# Mutating a nanobody against a Rap1a immunity protein domain

The target was a Rap1a immunity protein domain-containing protein: MKKLILTFCLLFNSCLILASNSELEILINRHVLTYGDYLKLYNSGNKSYQNIAISNLKGVMDGVSMTAAKAAVNYNTKLFCIPDNVTISDKDAMKLMENYVLSFPQHLREKRLDVNLSTTYIFALDFRYPCNK

The starting nanobody was: QVQLQESGGGLVQAGGSLRLSCAASAALYNGLFVGWYRQAPGKERAAAAAAFSDGSTYAADSVKGRFTISRDNAKNTVYLQMNSLKPEDTAVYYCAAALSSGGQRIYWGQGTQVTVSS

The two are predicted to dock like this:
Amino acid sequence: MKKLILTFCLLFNSCLILASNSELEILINRHVLTYGDYLKLYNSGNKSYQNIAISNLKGVMDGVSMTAAKAAVNYNTKLFCIPDNVTISDKDAMKLMENYVLSFPQHLREKRLDVNLSTTYIFALDFRYPCNK
Amino acid sequence: QVQLQESGGGLVQAGGSLRLSCAASAALYNGLFVGWYRQAPGKERAAAAAAFSDGSTYAADSVKGRFTISRDNAKNTVYLQMNSLKPEDTAVYYCAAALSSGGQRIYWGQGTQVTVSS
Repeated sequence: MKKLILTFCLLFNSCLILASNSELEILINRHVLTYGDYLKLYNSGNKSYQNIAISNLKGVMDGVSMTAAKAAVNYNTKLFCIPDNVTISDKDAMKLMENYVLSFPQHLREKRLDVNLSTTYIFALDFRYPCNK
Repeated sequence: QVQLQESGGGLVQAGGSLRLSCAASAALYNGLFVGWYRQAPGKERAAAAAAFSDGSTYAADSVKGRFTISRDNAKNTVYLQMNSLKPEDTAVYYCAAALSSGGQRIYWGQGTQVTVSS
């Protein structure tokens, strides 16, 4: 936990992902998480809050997967160009989002924390698996 | 290890019927969809009919009213009943499915030839 938080602070040149207990209680009642909200809950040191973060991410991943399946079936269209033999776990999704945010110039990275978790995940997939290759 | 296995293809006269079967692993049967793609000579593979996890179905306009998709949950098997077959239905038919988690991976069967003679 300390190593992950320290590594994230170094990557973002700030510790914006740390939150007080009172802030965390607001976040667990939020219906739509930003990427920053996700990171605050995940790195909170509270297992229940971490499970809420993971459940939210899995819900996003499942919704994206079903939408992609409907596009493929109904319209013969790939929304993402993920190789047919690739399966993305929740840990893989976290790494995708981290790498995507790191692709921005450092002065723009803080603003990515205010983007919805779902948007961040979708654009991370596009960044890693572009259909123009 | 086979995860999708098709059966029921063959040669049939125009106006006839065939029933295709796809036995699926439990994970694929209970995933996002199980369905049938087809690839006619010189064409790209495209969905003919599919059953989604919410019970909804898809059928391509060219097969609506003639093809019916159904399930046997006890056998993890999806059926495609093909009626009023036309020569343009001639294709290799592939069972296709996707898991409920992860990316856009589609699992494919080996394919079964359907030939409709005039």

All structures and outcomes here were predicted by a model, not measured. Numbering runs sequentially along each chain and follows no antibody scheme.

The nanobody sat against a helical stretch of the target. In CDR1, L32 lay against target S65, M66 and A69, and F33 against A69 and V73. Framework A47 and CDR2 residues F52 and Y58 also gathered around target V73. In CDR3, the G102 backbone hydrogen-bonded to target S65, while Q104 and R105 bonded to the target's loop backbone at F80 and D84.

Each variant was compared with its parent sequence, the best design at that point.

## 1. Y58L and S100T

With Y58L and S100T, the nanobody was predicted to bind more weakly, and the parent sequence stayed. The Y58 ring had rested on target V73 and N74, while S100 only grazed target D62. The variant could not be placed reliably, so poorer coverage by leucine is only a possible cause.

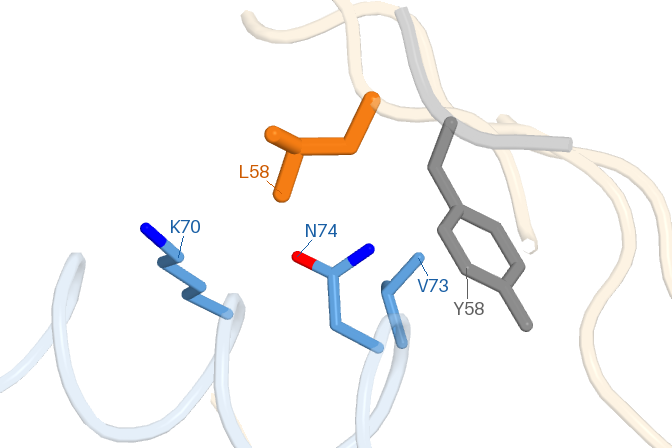
Y58L beside target K70, V73 and N74, with the old side chain gray, the new one orange and target residues blue. In every panel, a dashed line is a polar contact in that particular model; the text goes by what most predictions agree on, which may be fewer bonds.

## 2. Y58Q and G102E

Pairing Y58Q with G102E weakened predicted binding, and both were dropped. No dependable pose emerged. Glutamine removed the ring beside target V73 and N74, and glutamate may have crowded the spot where the glycine backbone had bonded to target S65.

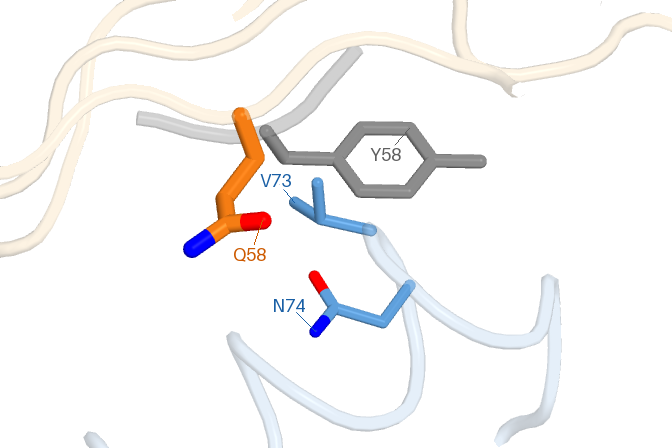
Y58Q laid onto the parent's pose, with target V73 and N74.

## 3. L32T and R105P

The L32T and R105P variant was predicted to bind more weakly and was set aside. Its contacts were uncertain. Threonine offers less nonpolar surface than leucine for target S65, M66 and A69, and proline has no donor to replace arginine's hydrogen bond to target D84.

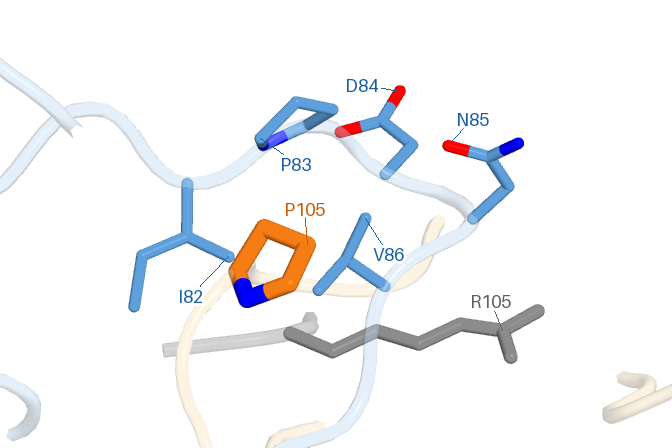
R105P beside target residues I82 through V86.

## 4. F33Y, F52E and Y58L

Together, F33Y, F52E and Y58L lowered predicted affinity, leaving the parent sequence in place. All three original rings had touched target V73. Removing two and bringing a charge near that valine plausibly spoiled the nonpolar packing, though no trustworthy pose showed this.

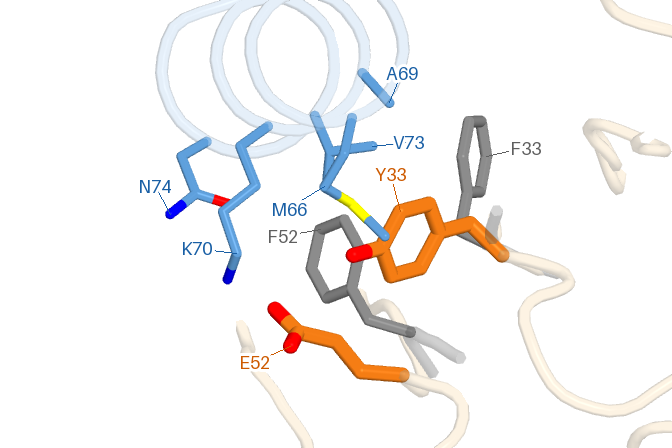
F52E and F33Y laid onto the parent's pose, with target M66, A69, K70, V73 and N74.

## 5. S53R, Y58S and I106L

A variant carrying S53R, Y58S and I106L was expected to bind more weakly and was not kept. S53 had only brushed target M66, and I106 had no regular partner. Losing the Y58 ring from target V73 and N74 was a likely cost, but the new pose was unresolved and no mutation was isolated.

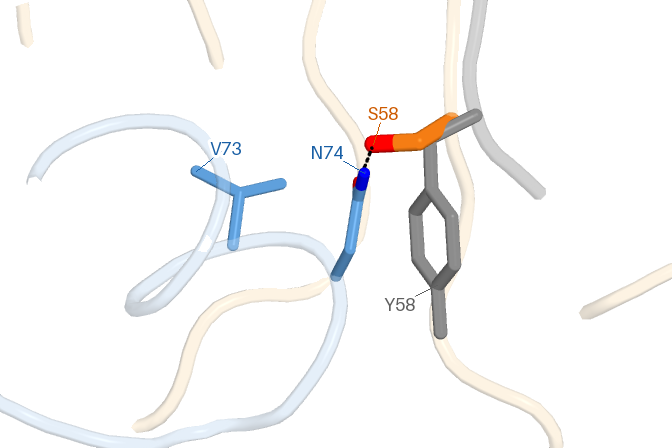
Y58S next to target V73 and N74.

## 6. L32W, G103I and Q104I

Modelled binding weakened with L32W, G103I and Q104I, so none was retained. The new contacts were unclear. Tryptophan may have been too large against target S65, M66 and A69, as may isoleucine where G103 had skimmed target S65, I82 and I88. Q104I also removed the amide beside target F80.

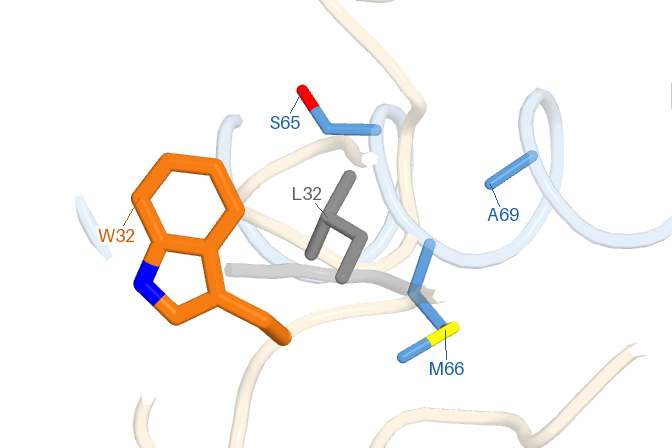
L32W laid onto the parent's pose, with target S65, M66 and A69.

## 7. L32I, G102V and R105K

After L32I, G102V and R105K, the nanobody was predicted to bind more weakly, and the parent sequence stood. No reliable pose explained why. Even conservative mutations alter geometry: isoleucine branches earlier than the leucine that met target M66, and lysine offers fewer hydrogen bonds than the arginine at target D84. Valine also restricts a backbone that glycine leaves flexible.

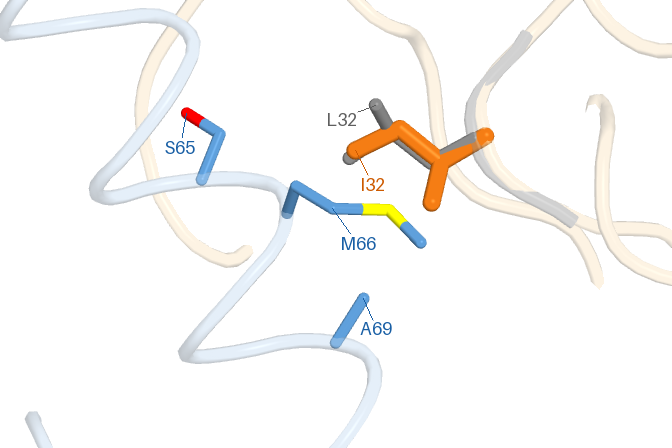
L32I against target S65, M66 and A69.

## 8. S100A and Q104M

The variant with S100A and Q104M was predicted to bind more tightly and became the parent sequence. Q104 had contacted target A68 and F80, whereas M104 lay across target A68, A69 and A72, giving up the hydrogen bond to F80. Flexible, nonpolar methionine probably suited this alanine patch.

A100 only grazed target D62 and S65, but its neighbors gained contacts. S101 met target T87 and formed a backbone-to-backbone hydrogen bond with target I88, and the G102 backbone bonded to target Y121. Either mutation could have contributed.

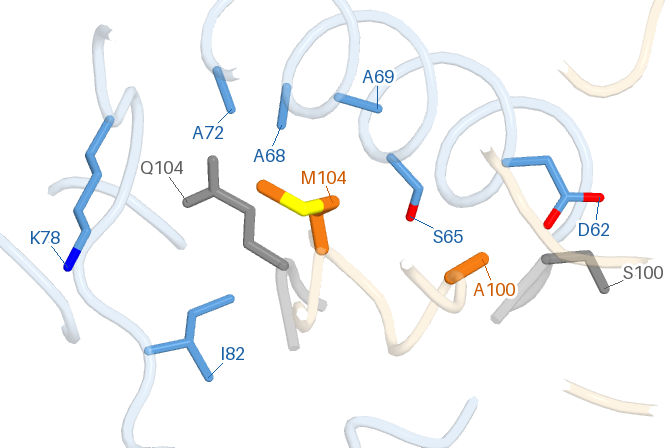
Q104M and S100A among target D62, S65, A68, A69, A72, K78 and I82.

## 9. L32P and Y58F

Predicted binding fell sharply with L32P and Y58F, and the pair was discarded. The pose was uncertain. Phenylalanine preserved the ring that had met target V73 and N74, so proline seemed the likelier cause, since it could bend CDR1 and shorten its reach toward target S65, M66 and A69.

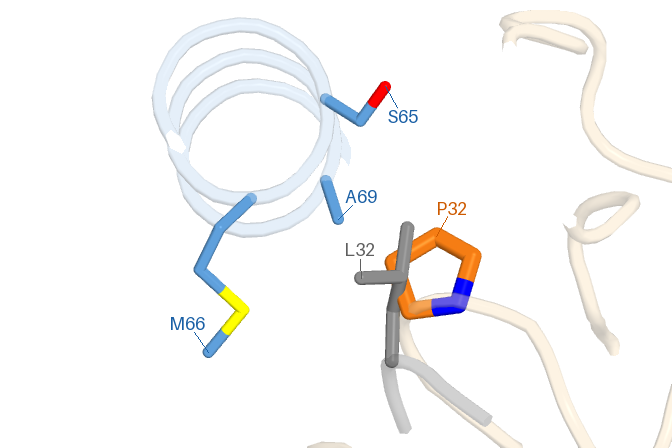
L32P beside target S65, M66 and A69.

## 10. S53T

On its own, S53T gave a variant predicted to bind more weakly, which was not kept. Serine's faint contact with target M66 disappeared, and threonine found no lasting partner. Binder R105 gained packing with target N85 and a hydrogen bond to T87, so the contacts did not readily explain the loss.

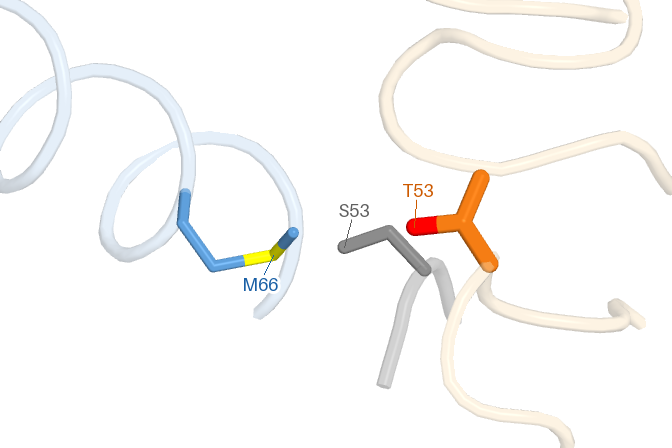
S53T near target M66.

## 11. S101T and M104R

Carrying S101T and M104R, the nanobody was predicted to bind far more weakly, and both mutations were rejected. It had no convincing placement. Charged arginine was probably a poor match for target A68, A69 and A72, while branched threonine may have disturbed the backbone bond to target I88.

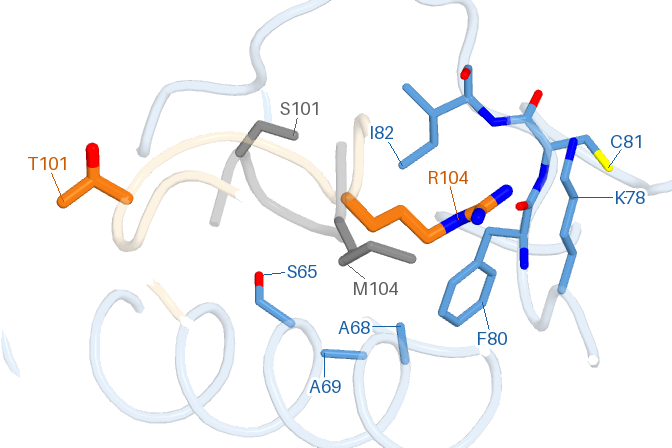
M104R and S101T laid onto the parent's pose, with target S65, A68, A69, K78, F80, C81 and I82.

## 12. Y58F, A100S and S101N

Combining Y58F, A100S and S101N tightened predicted binding, and all three entered the parent sequence. F58 still lay on target V73 and N74, suggesting that the hydroxyl was dispensable. The restored S100 hydrogen-bonded to target S65, which alanine had merely brushed.

N101 kept serine's contacts with target T87 and I88, and added packing on I82 and a hydrogen bond to the V86 backbone. These polar additions may have secured CDR3, although the gain belonged to the three mutations jointly.

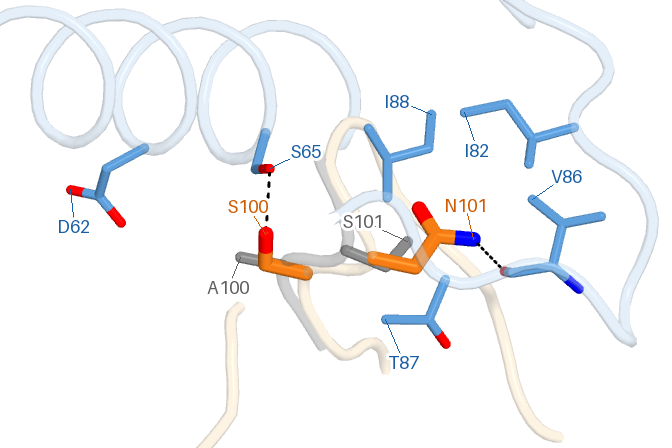
S101N and A100S with target D62, S65, I82, V86, T87 and I88.

## 13. L32Q, S53M and I106W

Much weaker binding was predicted for L32Q, S53M and I106W, so the parent sequence remained. The new contacts could not be established. Glutamine put a polar amide where leucine had covered target S65, M66 and A69. The other mutations enlarged residues that had scarcely reached target M66 and A72, perhaps causing crowding.

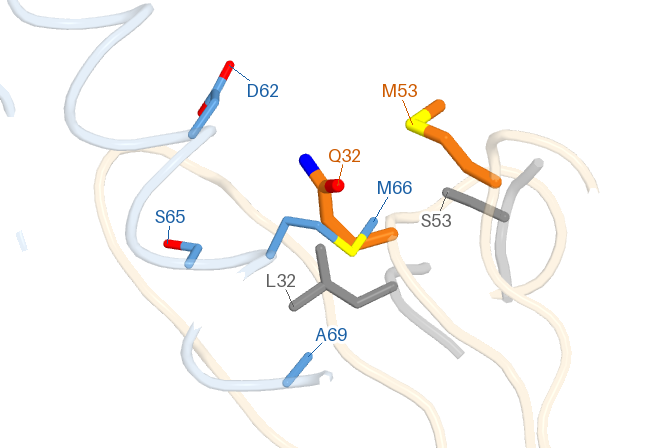
L32Q and S53M with target D62, S65, M66 and A69.

## 14. G102L and I106F

The G102L and I106F variant was predicted to bind far more weakly and was dropped. The nanobody shifted, with the L102 backbone bonding to target I88 where glycine had bonded to Y121. F106 skimmed target A69 and V73 instead of A72, and F52 gained contact with target M66.

S100 switched its hydrogen bond from target S65 to D62, and N101 lost its hold on target I82 and V86. The added bulk apparently pushed CDR3 into a less favorable arrangement.

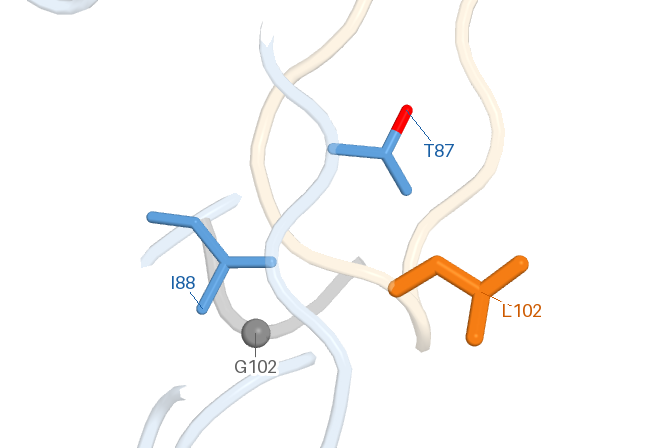
G102L with target T87 and I88, the parent binder laid onto the variant's pose.

## 15. F33D, F52S and M104F

Computed affinity dropped steeply with F33D, F52S and M104F, and none was carried forward. No clear pose was found. Aspartate and serine removed two rings that had flanked target V73, and rigid phenylalanine may have fitted target A68 and A69 less well than methionine.

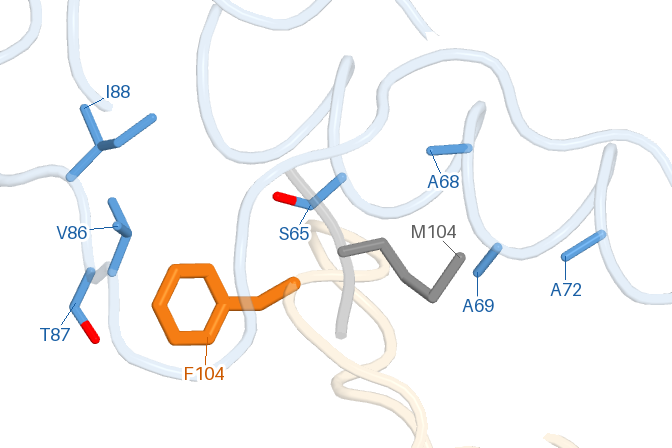
M104F laid onto the parent's pose, with target S65, A68, A69, A72, V86, T87 and I88.

## 16. F33V, S100L and M104V

With F33V, S100L and M104V, the nanobody was expected to bind much more weakly, leaving the parent sequence unchanged. Its placement was doubtful. The valines may have been too short to cover target A68, A69 and V73, and leucine lacked serine's hydroxyl for bonding to target S65.

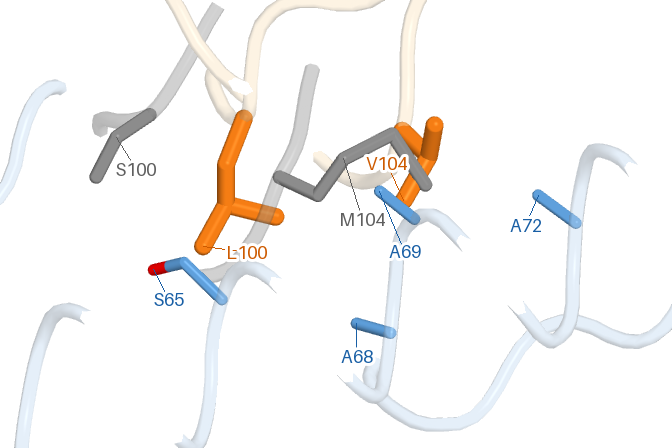
M104V and S100L beside target S65, A68, A69 and A72.

## 17. S53R

With S53R alone, the nanobody was predicted to bind more tightly, and the mutation was kept. Serine had only grazed target M66, whereas the long, positive arginine formed a salt bridge with target D62. That seemingly outweighed the loss of the hydrogen bond from N101 to target V86.

Variant 5 had also contained S53R, so companion mutations or a different parent sequence can hide a useful change.

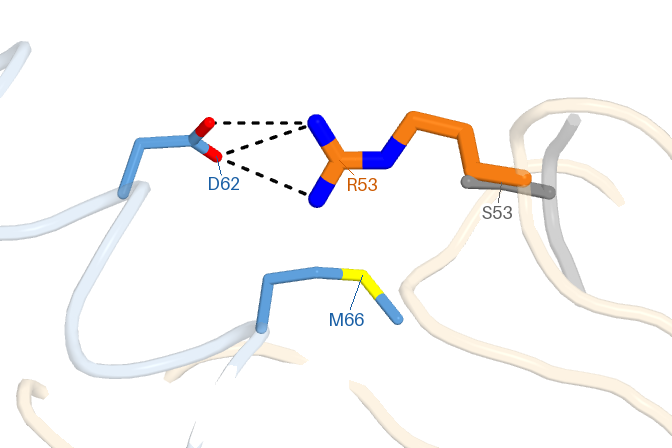
S53R with target D62 and M66.

## What the target wants from a binder

The best design overall was: QVQLQESGGGLVQAGGSLRLSCAASAALYNGLFVGWYRQAPGKERAAAAAAFRDGSTFAADSVKGRFTISRDNAKNTVYLQMNSLKPEDTAVYYCAAALSNGGMRIYWGQGTQVTVSS

It carried S53R, Y58F, S101N and Q104M, with position 100 back at serine. It was predicted to bind far more tightly than the start, though confidence in its modelled interface was moderate.

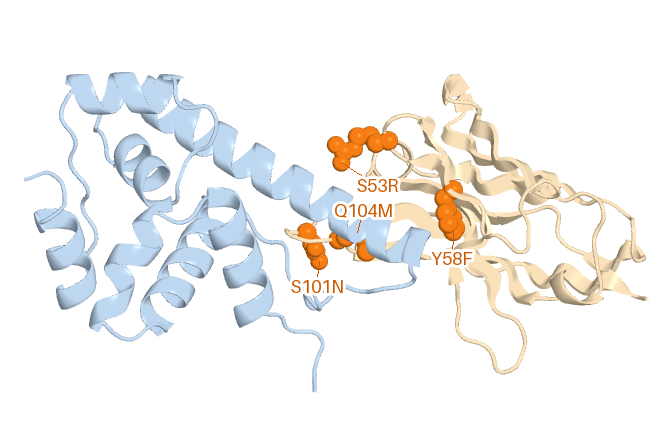
The final complex, with the target pale blue, the binder pale orange and side chains that differ from the start as orange spheres.

The predictions favored nonpolar cover for the target's helical face. Binder L32 lay over target M66 and A69, aromatic F33, F52 and F58 joined small A47 and A50 around target V73, and flexible M104 covered target A68 and A69.

They also favored polar anchors around that core. Binder R53 and R105 formed salt bridges with target D62 and D84, S100 hydrogen-bonded to target S65, and Y37 to the backbone of target A72. N101 rested on target I82, while the backbones of N101, G102 and G103 bonded to target I88, Y121 and S65, respectively.

The predictions disfavored replacing L32 or R105, stripping the rings around target V73, enlarging the two CDR3 glycines, and putting charged, beta-branched or aromatic residues at 104. Those cautions are tentative because the mutations came in combinations. Only position 53 was tested alone, and there the predictions preferred arginine to serine, and serine to threonine.